The target is the bacterial flagellar secretion chaperone FliS: MYGGVNGHQRYLQTAVETAHPARLVVMLYDGALRFLAQAQEAMTQRNYEQQNHYLQKAQRILAELISSLDFTKGGEVAENLFRIYIYLYNQLVQANLEDDSAKVQHAIALLSELREAWDAVATQVETPVTMGTPAKVSLHG

The starting binder is a nanobody, numbered sequentially along its chain: EVQLVESGGGLVQAGGSLRLSCVASGIISSKSLLAWYRQPPGNERDWVATIRRRFTAYADSVKGRFTVSRDNAKNTLYLQMNSLEPEDTATYYCWDQHEFIWGQGTLVTVSS

The two are predicted to dock like this:
């Protein structure tokens, strides 16, 4: 854990030079979270076709996030994000194989925390700070 | 259509080495995320290693002992496994993120 909410926000701000602007990253996270929620609903109804459909859509977004990482500019931050995205991707693979909605719920929780950290970064980049301290965010789930 | 075929599994004594291969029947994009998973007897399928282009990631339990690599000219994913332990006994599967497909698996048995 890289400290409290301020630590995660500063950590991600250092990585603002990734291939995707911070706002685009937030939009990708929102898309993944929407698909995961739809997958969870499908799993509750035992609709395996829709479960597979929405989990695959979320996995495609994770693959896009992985592909957008710039290890030459991002350094340790890009490496850590790569590990986190691989972990999440693998959790979704296993959730689909085992019909395990708890793994999807865990993925939603972690992605939501990361999303808030990126949103804080995107807001600070889009609105130059002239008066206040950036909002704190946390990477720990 | 792409099919994945694993090979190279077998019986090996603890401390030994094996090299697993996963050959694709079609062309795999050099940008595809490819991975190895393993399923110990009676247990869940666990992630082992992932490769995308030149970047790799490993499960903590295999770091320093296993190496994932790929040969794009041969459409082949490799897993070099060194210093094998009985806990590495499992069926090893390859996974292709682009096609969302699994191979059939290859059994590795490590005896003490």
């Amino acid at each position: 854990m890289y400290g409290g909410v301020n630590g995660h926000q500063r950590y991600l701000q250092t990585a603002v030079e990734t291939a995707h602007p911070a706002r685009l990253v937030v939009m990708l996270y929102d898309g993944a979270l929407r698909f995961l929620a739809q997958a969870q609903e499908a799993m509750t109804q035992r609709n395996y076709e829709q479960q597979n459909h929405y989990l695959q859509k979320a996995q495609r977004i994770l693959a896009e996030l992985i592909s957008s990482l710039d290890f030459t500019k991002g350094g340790e931050v890009a490496e850590n994000l790569f590990r986190i995205y691989i972990y999440l991707y693998n959790q979704l693979v296993q959730a689909n194989l085992e019909d395990d909605s708890a793994k999807v719920q865990h993925a939603i929780a972690l992605l939501s925390e990361l999303r808030e950290a990126w949103d804080a970064v995107a807001t600070q980049v889009e609105t130059p700070v002239t008066m206040g301290t950036p909002a704190k965010v946390s990477l720990h789930g | 259509e792409v099919q994945l075929v694993e090979s190279g599994g077998g019986l090996v004594q603890a401390g030994g080495s094996l090299r697993l291969s996963c050959v694709a029947s079609g062309i795999i994009s050099s940008k595809s995320l490819l991975a190895w998973y393993r399923q110990p007897p009676g247990n869940e399928r666990d992630w082992v290693a992932t490769i995308r282009r030149r970047f790799t990631a490993y499960a903590d339990s295999v770091k320093g002992r296993f190496t994932v690599s790929r040969d794009n000219a041969k459409n082949t994913l490799y897993l070099q496994m060194n210093s094998l332990e009985p806990e590495d006994t499992a069926t090893y599967y390859c996974w292709d993120q682009h096609e969302f497909i699994w191979g059939q698996g290859t059994l590795v048995t490590v005896s003490s």

All structures and binding effects described here are predicted by computation, and none is measured in a laboratory.

What does T56Y+F100Q, in the binder's CDR2 and CDR3 loops, do to the starting design? It ranks worse. Binder T56 only grazes target F82, while binder F100 rests against target Q56, Q59 and R60. The candidate cannot be placed on FliS with confidence, so there are no new contacts to compare. Losing the nonpolar ring at 100 may matter, but so may the added bulk at 56.

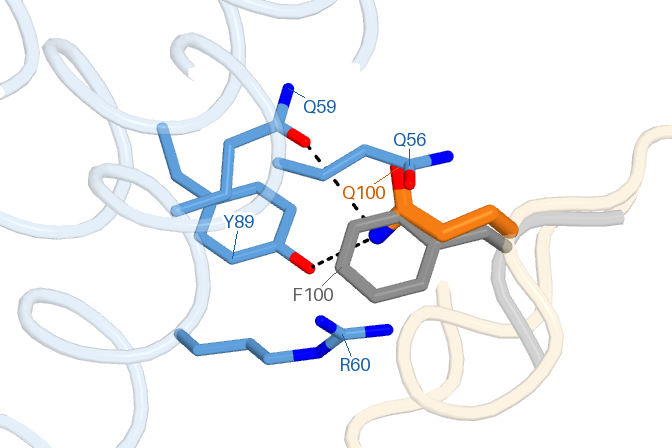
F100Q is shown near target Q56, Q59, R60 and Y89, with the old side chain gray, the new one orange and target residues blue. In every panel, a dashed line is a polar contact in that particular model; the text follows the consensus of the predictions, so the two can differ.

How does the CDR2 pair T50M+F55L compare with the start? Predicted affinity decreases. Originally, binder T50 lies against target I86 and binder F55 against target F71. Both replacements are hydrophobic, yet no reliable binding mode emerges, suggesting that shape matters here as well as nonpolar character.

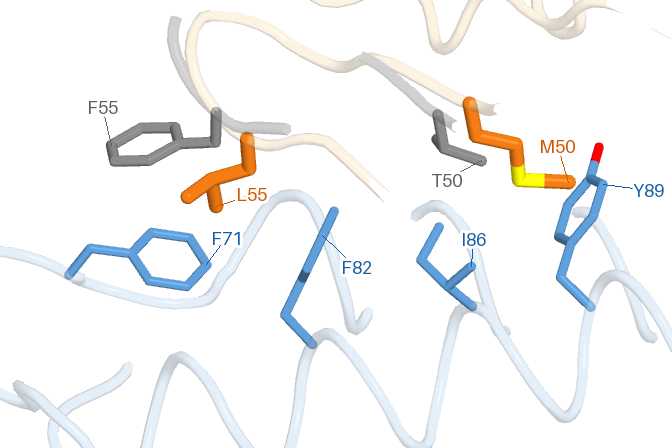
T50M and F55L are shown with target F71, F82, I86 and Y89.

What if the same positions take polar residues, as in T50N+F55H? This candidate is disfavored by the calculation, and its placement is again uncertain. Asparagine and histidine may be poorer partners for the target's nonpolar I86 and F71, although their effects cannot be separated.

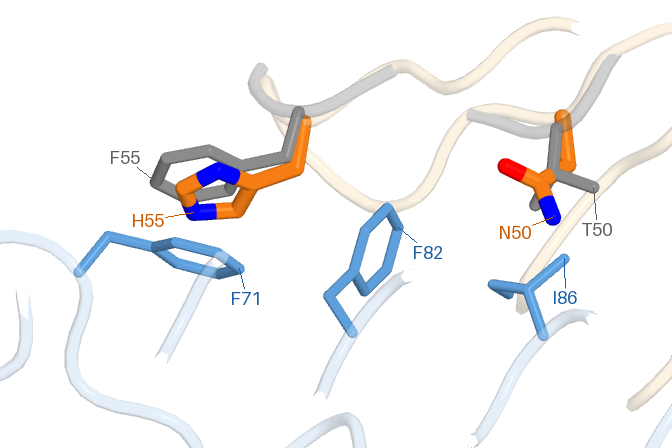
T50N and F55H are shown near target F71, F82 and I86, with the variant laid onto the earlier design's pose.

How do the conservative mutations R52K+F100L, in CDR2 and CDR3, fare? They are inferior by the score. Binder R52 starts against target I66, and F100 against target Q56, Q59 and R60. Lysine keeps the charge and leucine the hydrophobicity, but each gives up a flat group. With no dependable model of the complex, the cause stays open, and the starting design remains the baseline.

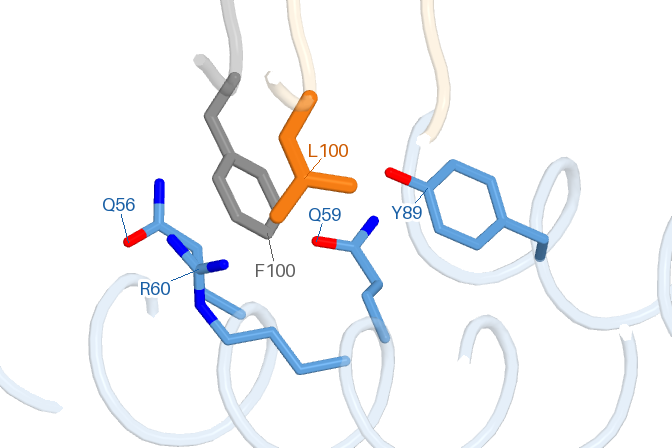
F100L is shown beside target Q56, Q59, R60 and Y89.

What follows from W95M, at the base of CDR3? Predicted affinity increases greatly, and this candidate becomes the baseline. The tryptophan presses against target Y89, whereas methionine hardly reaches it and the nanobody shifts position. Binder L33 and H98 now meet target A63, which binder Q97 leaves, and binder F55 reaches target A78. Binder E44 also moves away from the like-charged target E98. A slimmer, flexible side chain plausibly lets the whole binding face settle better.

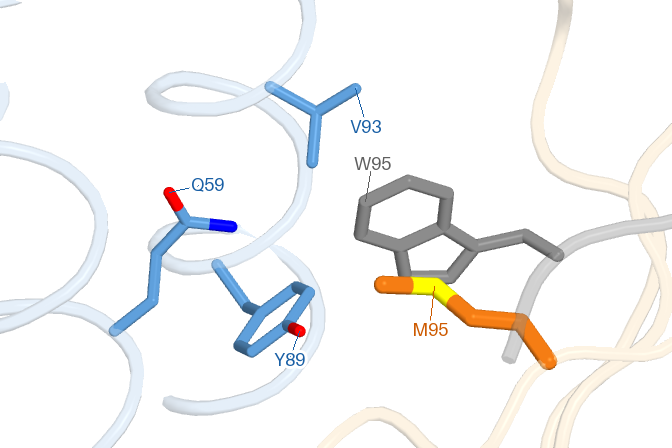
W95M is shown with target Q59, Y89 and V93.

With M95 in place, what does R52K+H98L do? It ranks worse than the baseline. Binder R52 now lies against target I66, S67, F71 and F82 and hydrogen bonds to the S67 backbone, but lysine keeps only I66 and F82. In CDR3, leucine retains the backbone hydrogen bond from position 98 to target R60 while losing the histidine's contact with target A63. Either loss could contribute.

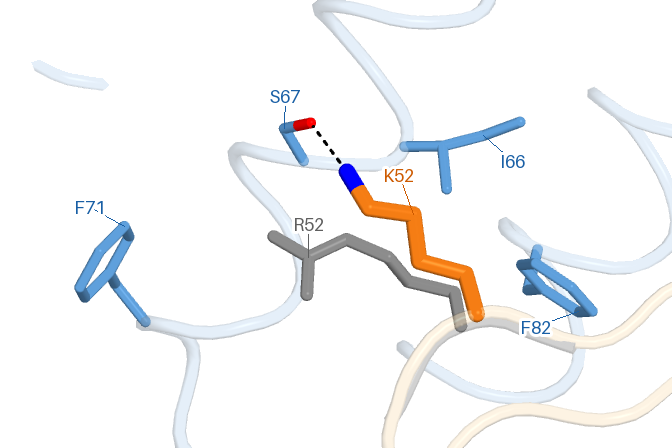
R52K is shown among target I66, S67, F71 and F82.

How does R52Y+F100I compare? It is superior by the score and is carried forward. Tyrosine covers the same target residues as arginine and keeps the hydrogen bond to the S67 backbone, while isoleucine keeps target Q56, Q59 and R60. Elsewhere, binder Y37 and M95 settle against target N90 and Y89 respectively, and binder F55 leaves target A78. An uncharged ring may suit the largely hydrophobic patch around position 52, but neither mutation can take sole credit.

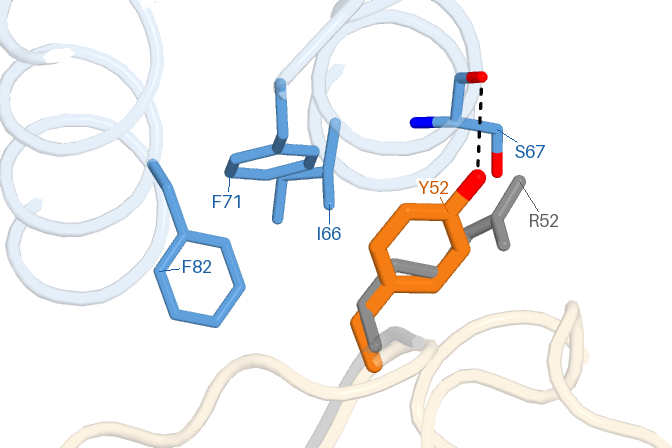
R52Y is shown among target I66, S67, F71 and F82.

What is the effect of T50Y+R53K, both in CDR2? Predicted affinity decreases sharply. Tyrosine at 50 keeps the threonine's contacts with target F82 and I86 and adds target I66, but binder Y52 loses I66. Lysine at 53 gives up the arginine's faint contact with target L69 and F71, and binder E44 again approaches the negative target E98. The two tyrosines may be competing for space in this candidate.

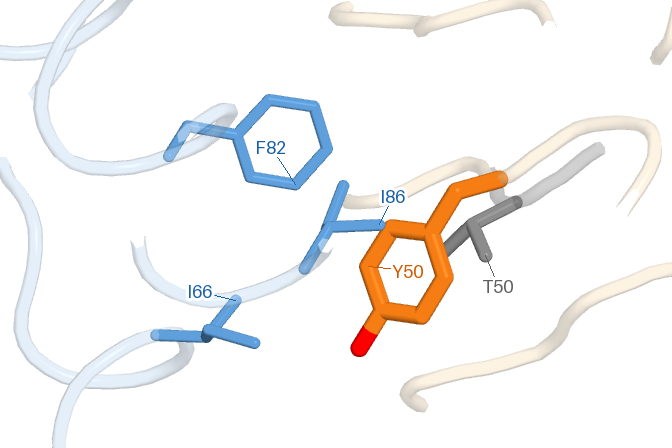
T50Y is shown with target I66, F82 and I86.

What happens when the pairing is T50Y+Q97G, with the second mutation in CDR3? The ranking is about unchanged, and the baseline stays. This time binder Y50 meets target I86 and Y89. Glycine loses the glutamine's packing on Y89 but keeps the backbone hydrogen bond to it. Binder L33 also reaches Y89, and binder Y37 trades target N90 for V93. Tyrosine at 50 can thus be tolerated, perhaps because glycine frees room for it.

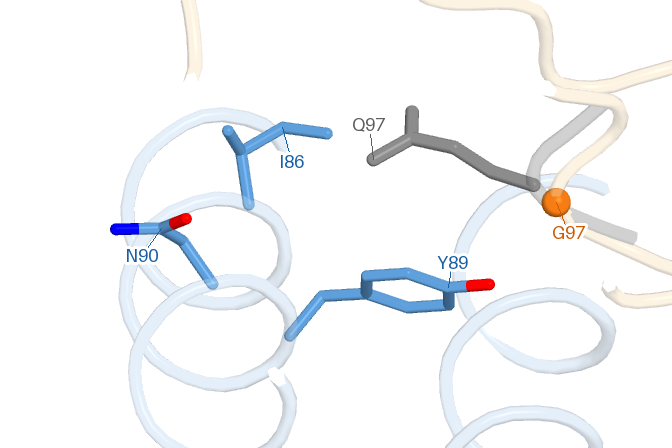
Q97G is shown near target I86, Y89 and N90.

Does F55R, in CDR2, alter the prediction? It scores about level with the baseline and is not adopted. Arginine keeps the phenylalanine's contacts with target F71 and E79, adds target F82 and forms a salt bridge with E79. An ion pair must pay for the water it displaces, which may be why no net benefit appears.

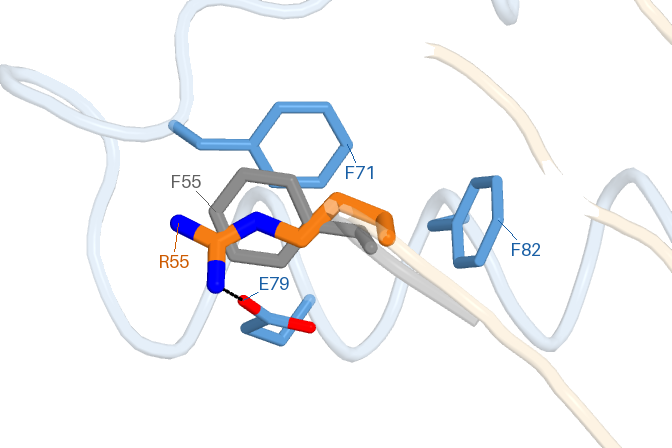
F55R is shown with target F71, E79 and F82.

Where does A57Y+H98K, spanning CDR2 and CDR3, rank? It roughly ties, so the baseline stands. Binder A57 just brushes target F82 and R83, whereas tyrosine lies against R83 and I86. Lysine at 98 keeps target A63 and adds a hydrogen bond to target S67. Binder E44 comes close to target E98, however, and that repulsion might offset the new contacts.

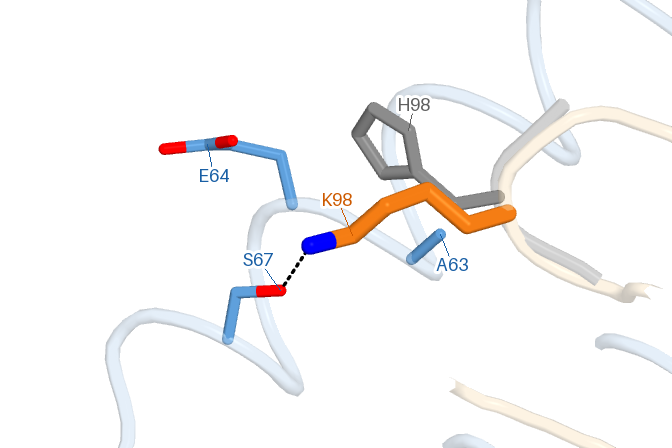
H98K is shown beside target A63, E64 and S67.

What comes of shortening a CDR2 side chain with R53S? Predicted affinity holds about steady, and the mutation is not kept. The arginine only skims target L69 and F71, and serine makes no lasting contact. Position 53 appears to contribute little, which hints that the earlier drop with T50Y+R53K involved more than losing this arginine.

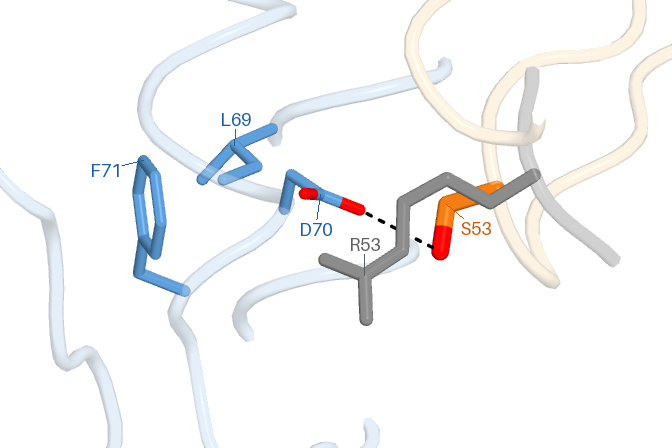
R53S is shown near target L69, D70 and F71.

How does L33I+Q97Y, in CDR1 and CDR3, perform? It is favored by the calculation and becomes the baseline. Isoleucine keeps the leucine's contacts with target A63 and I66. Tyrosine preserves the glutamine's packing and backbone hydrogen bond with target Y89, and also reaches I66. A ring spanning these two target residues is a plausible source of the gain, though the branched isoleucine may help too.

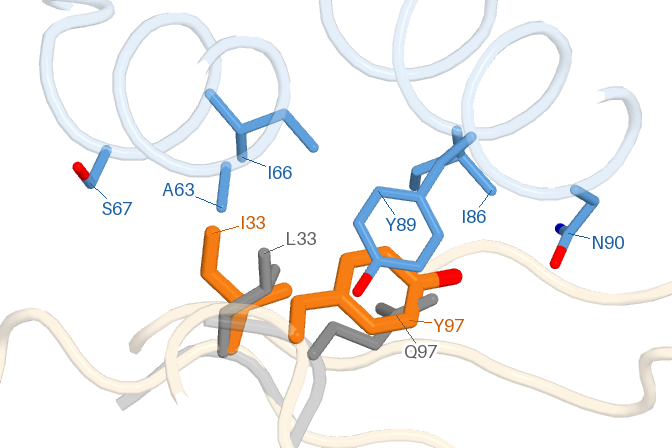
L33I and Q97Y are shown with target A63, I66, S67, I86, Y89 and N90.

What does T56S+Y97K do to this baseline? It is inferior by the score. Serine, like threonine, scarcely meets target F82. Lysine at 97 keeps both interactions with target Y89 and adds a hydrogen bond to target N90, but loses target I66. The polar gain probably fails to repay the lost hydrophobic contact.

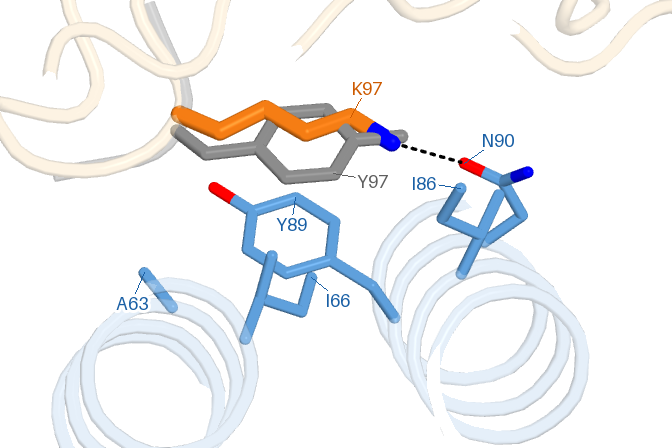
Y97K is shown with target A63, I66, I86, Y89 and N90.

What about a smaller ring in CDR2, through Y52H? The result is essentially even, and tyrosine stays. Histidine still covers target I66, S67, F71 and F82 but lacks the hydrogen bond to the S67 backbone. Covering this patch therefore seems more important than making that bond.

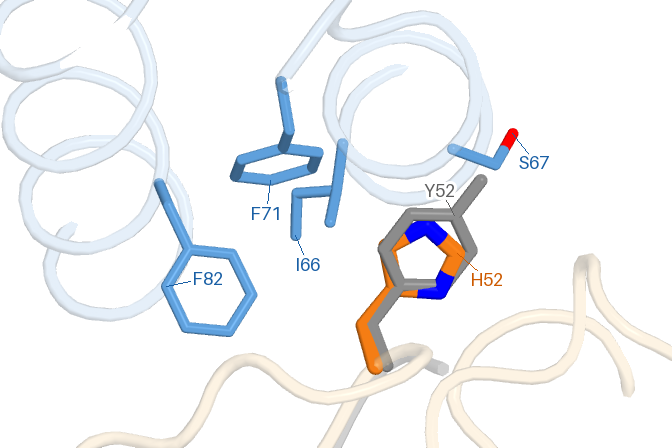
Y52H is shown among target I66, S67, F71 and F82.

How does Y52M+D96T, in CDR2 and CDR3, compare? It ranks about the same and is not carried forward. Methionine also covers target I66, S67, F71 and F82 without the hydrogen bond. Position 96 stays at the fringe of target Y89 with either side chain, and binder Y97 gains a hydrogen bond to target N90. In this pairing at least, position 52 needs no aromatic ring.

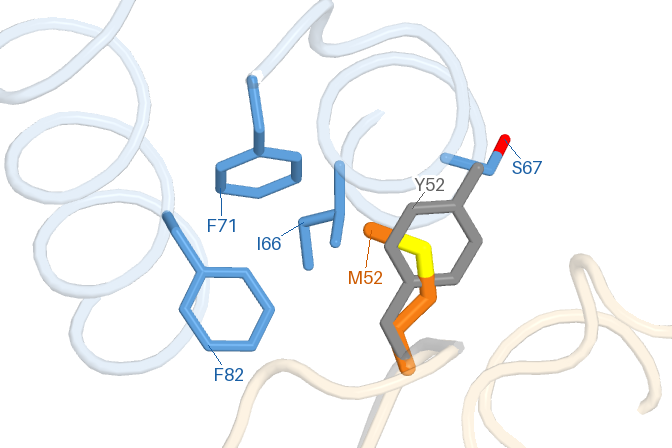
Y52M is shown among target I66, S67, F71 and F82.

What results from the more polar pair I33T+Y97Q? Predicted affinity decreases. Threonine at 33 loses target A63 and is left just grazing target I66. Glutamine at 97 keeps its interactions with target Y89 but also lets go of I66. Both mutations withdraw nonpolar surface from the same target residue, a likely reason for the decline.

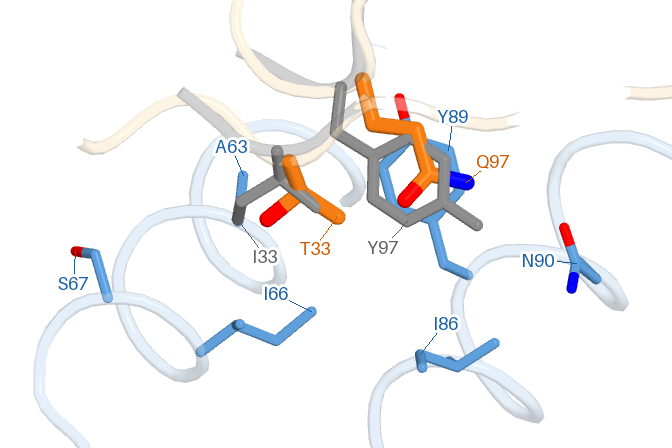
I33T and Y97Q are shown with target A63, I66, S67, I86, Y89 and N90.

How does A57G+Y97K fare? It ranks worse than the baseline. Binder A57 lightly touches target F82 and I86, and glycine retains only the faint F82 contact. Lysine again holds target Y89 while losing target I66. Every candidate that replaces Y97 loses this contact and ranks lower, which supports a role for the tyrosine, although each carries a second mutation.

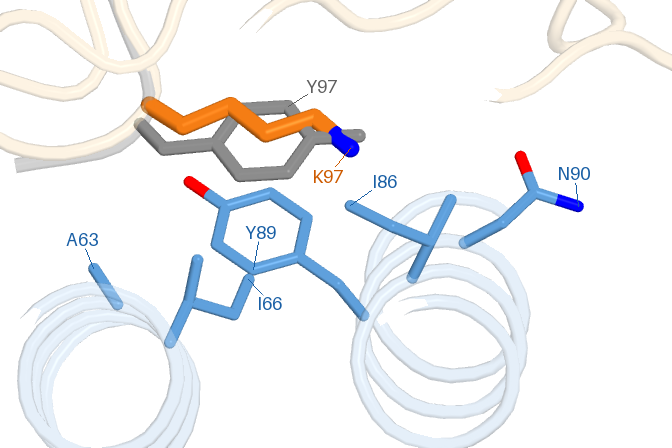
Y97K is shown near target A63, I66, I86, Y89 and N90.

The best design overall carries L33I+R52Y+W95M+Q97Y+F100I. It ranks far better than the start, and its interface is predicted with confidence. Its sequence is: EVQLVESGGGLVQAGGSLRLSCVASGIISSKSILAWYRQPPGNERDWVATIYRRFTAYADSVKGRFTVSRDNAKNTLYLQMNSLEPEDTATYYCMDYHEIIWGQGTLVTVSS

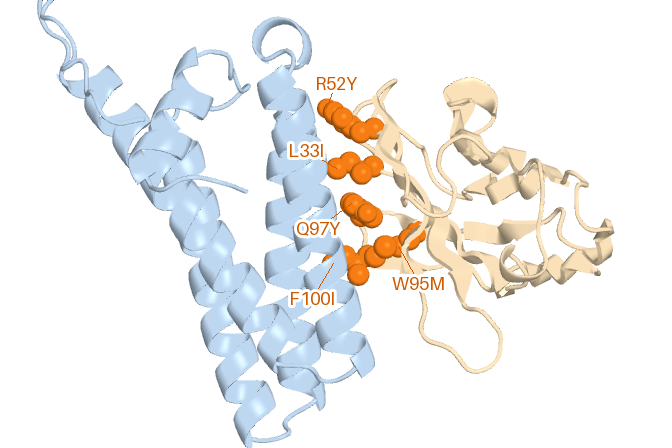
The whole final complex is shown with the target pale blue, the binder pale orange and the side chains that differ from the start as orange spheres.

On FliS, the predictions favor well-fitted, largely nonpolar coverage of the helical surface around I66, F71, F82, I86 and Y89. Target I66 appears central, met by binder I33, Y52 and Y97. Position 33 suits a branched hydrophobic residue, and 97 a ring that reaches both I66 and Y89. Position 52 suits a side chain that also covers target S67, F71 and F82, with tyrosine, histidine and methionine faring similarly. At 95, methionine in place of tryptophan gives the clearest single predicted gain.

Around this core, binder T50 meets target I86, F55 meets F71 and F82, H98 meets A63, and I100 meets Q56, Q59 and R60. The nanobody's framework contributes through mutations never tested here or needed for the gains above: binder Y37 and W47 contact target N90, the R45 backbone bonds to target Q94, and W102 rests on target V93.

The predictions argue against tryptophan at 95 and, from paired mutations only, against lysine at 52, threonine at 33, lysine or glutamine at 97, and a bulky 50 without room made nearby. Binder E44 still sits near target E98, a possible unresolved repulsion. Extra polar contacts from positions 55 and 98 bring no predicted advantage, so the calculations favor securing the hydrophobic fit first.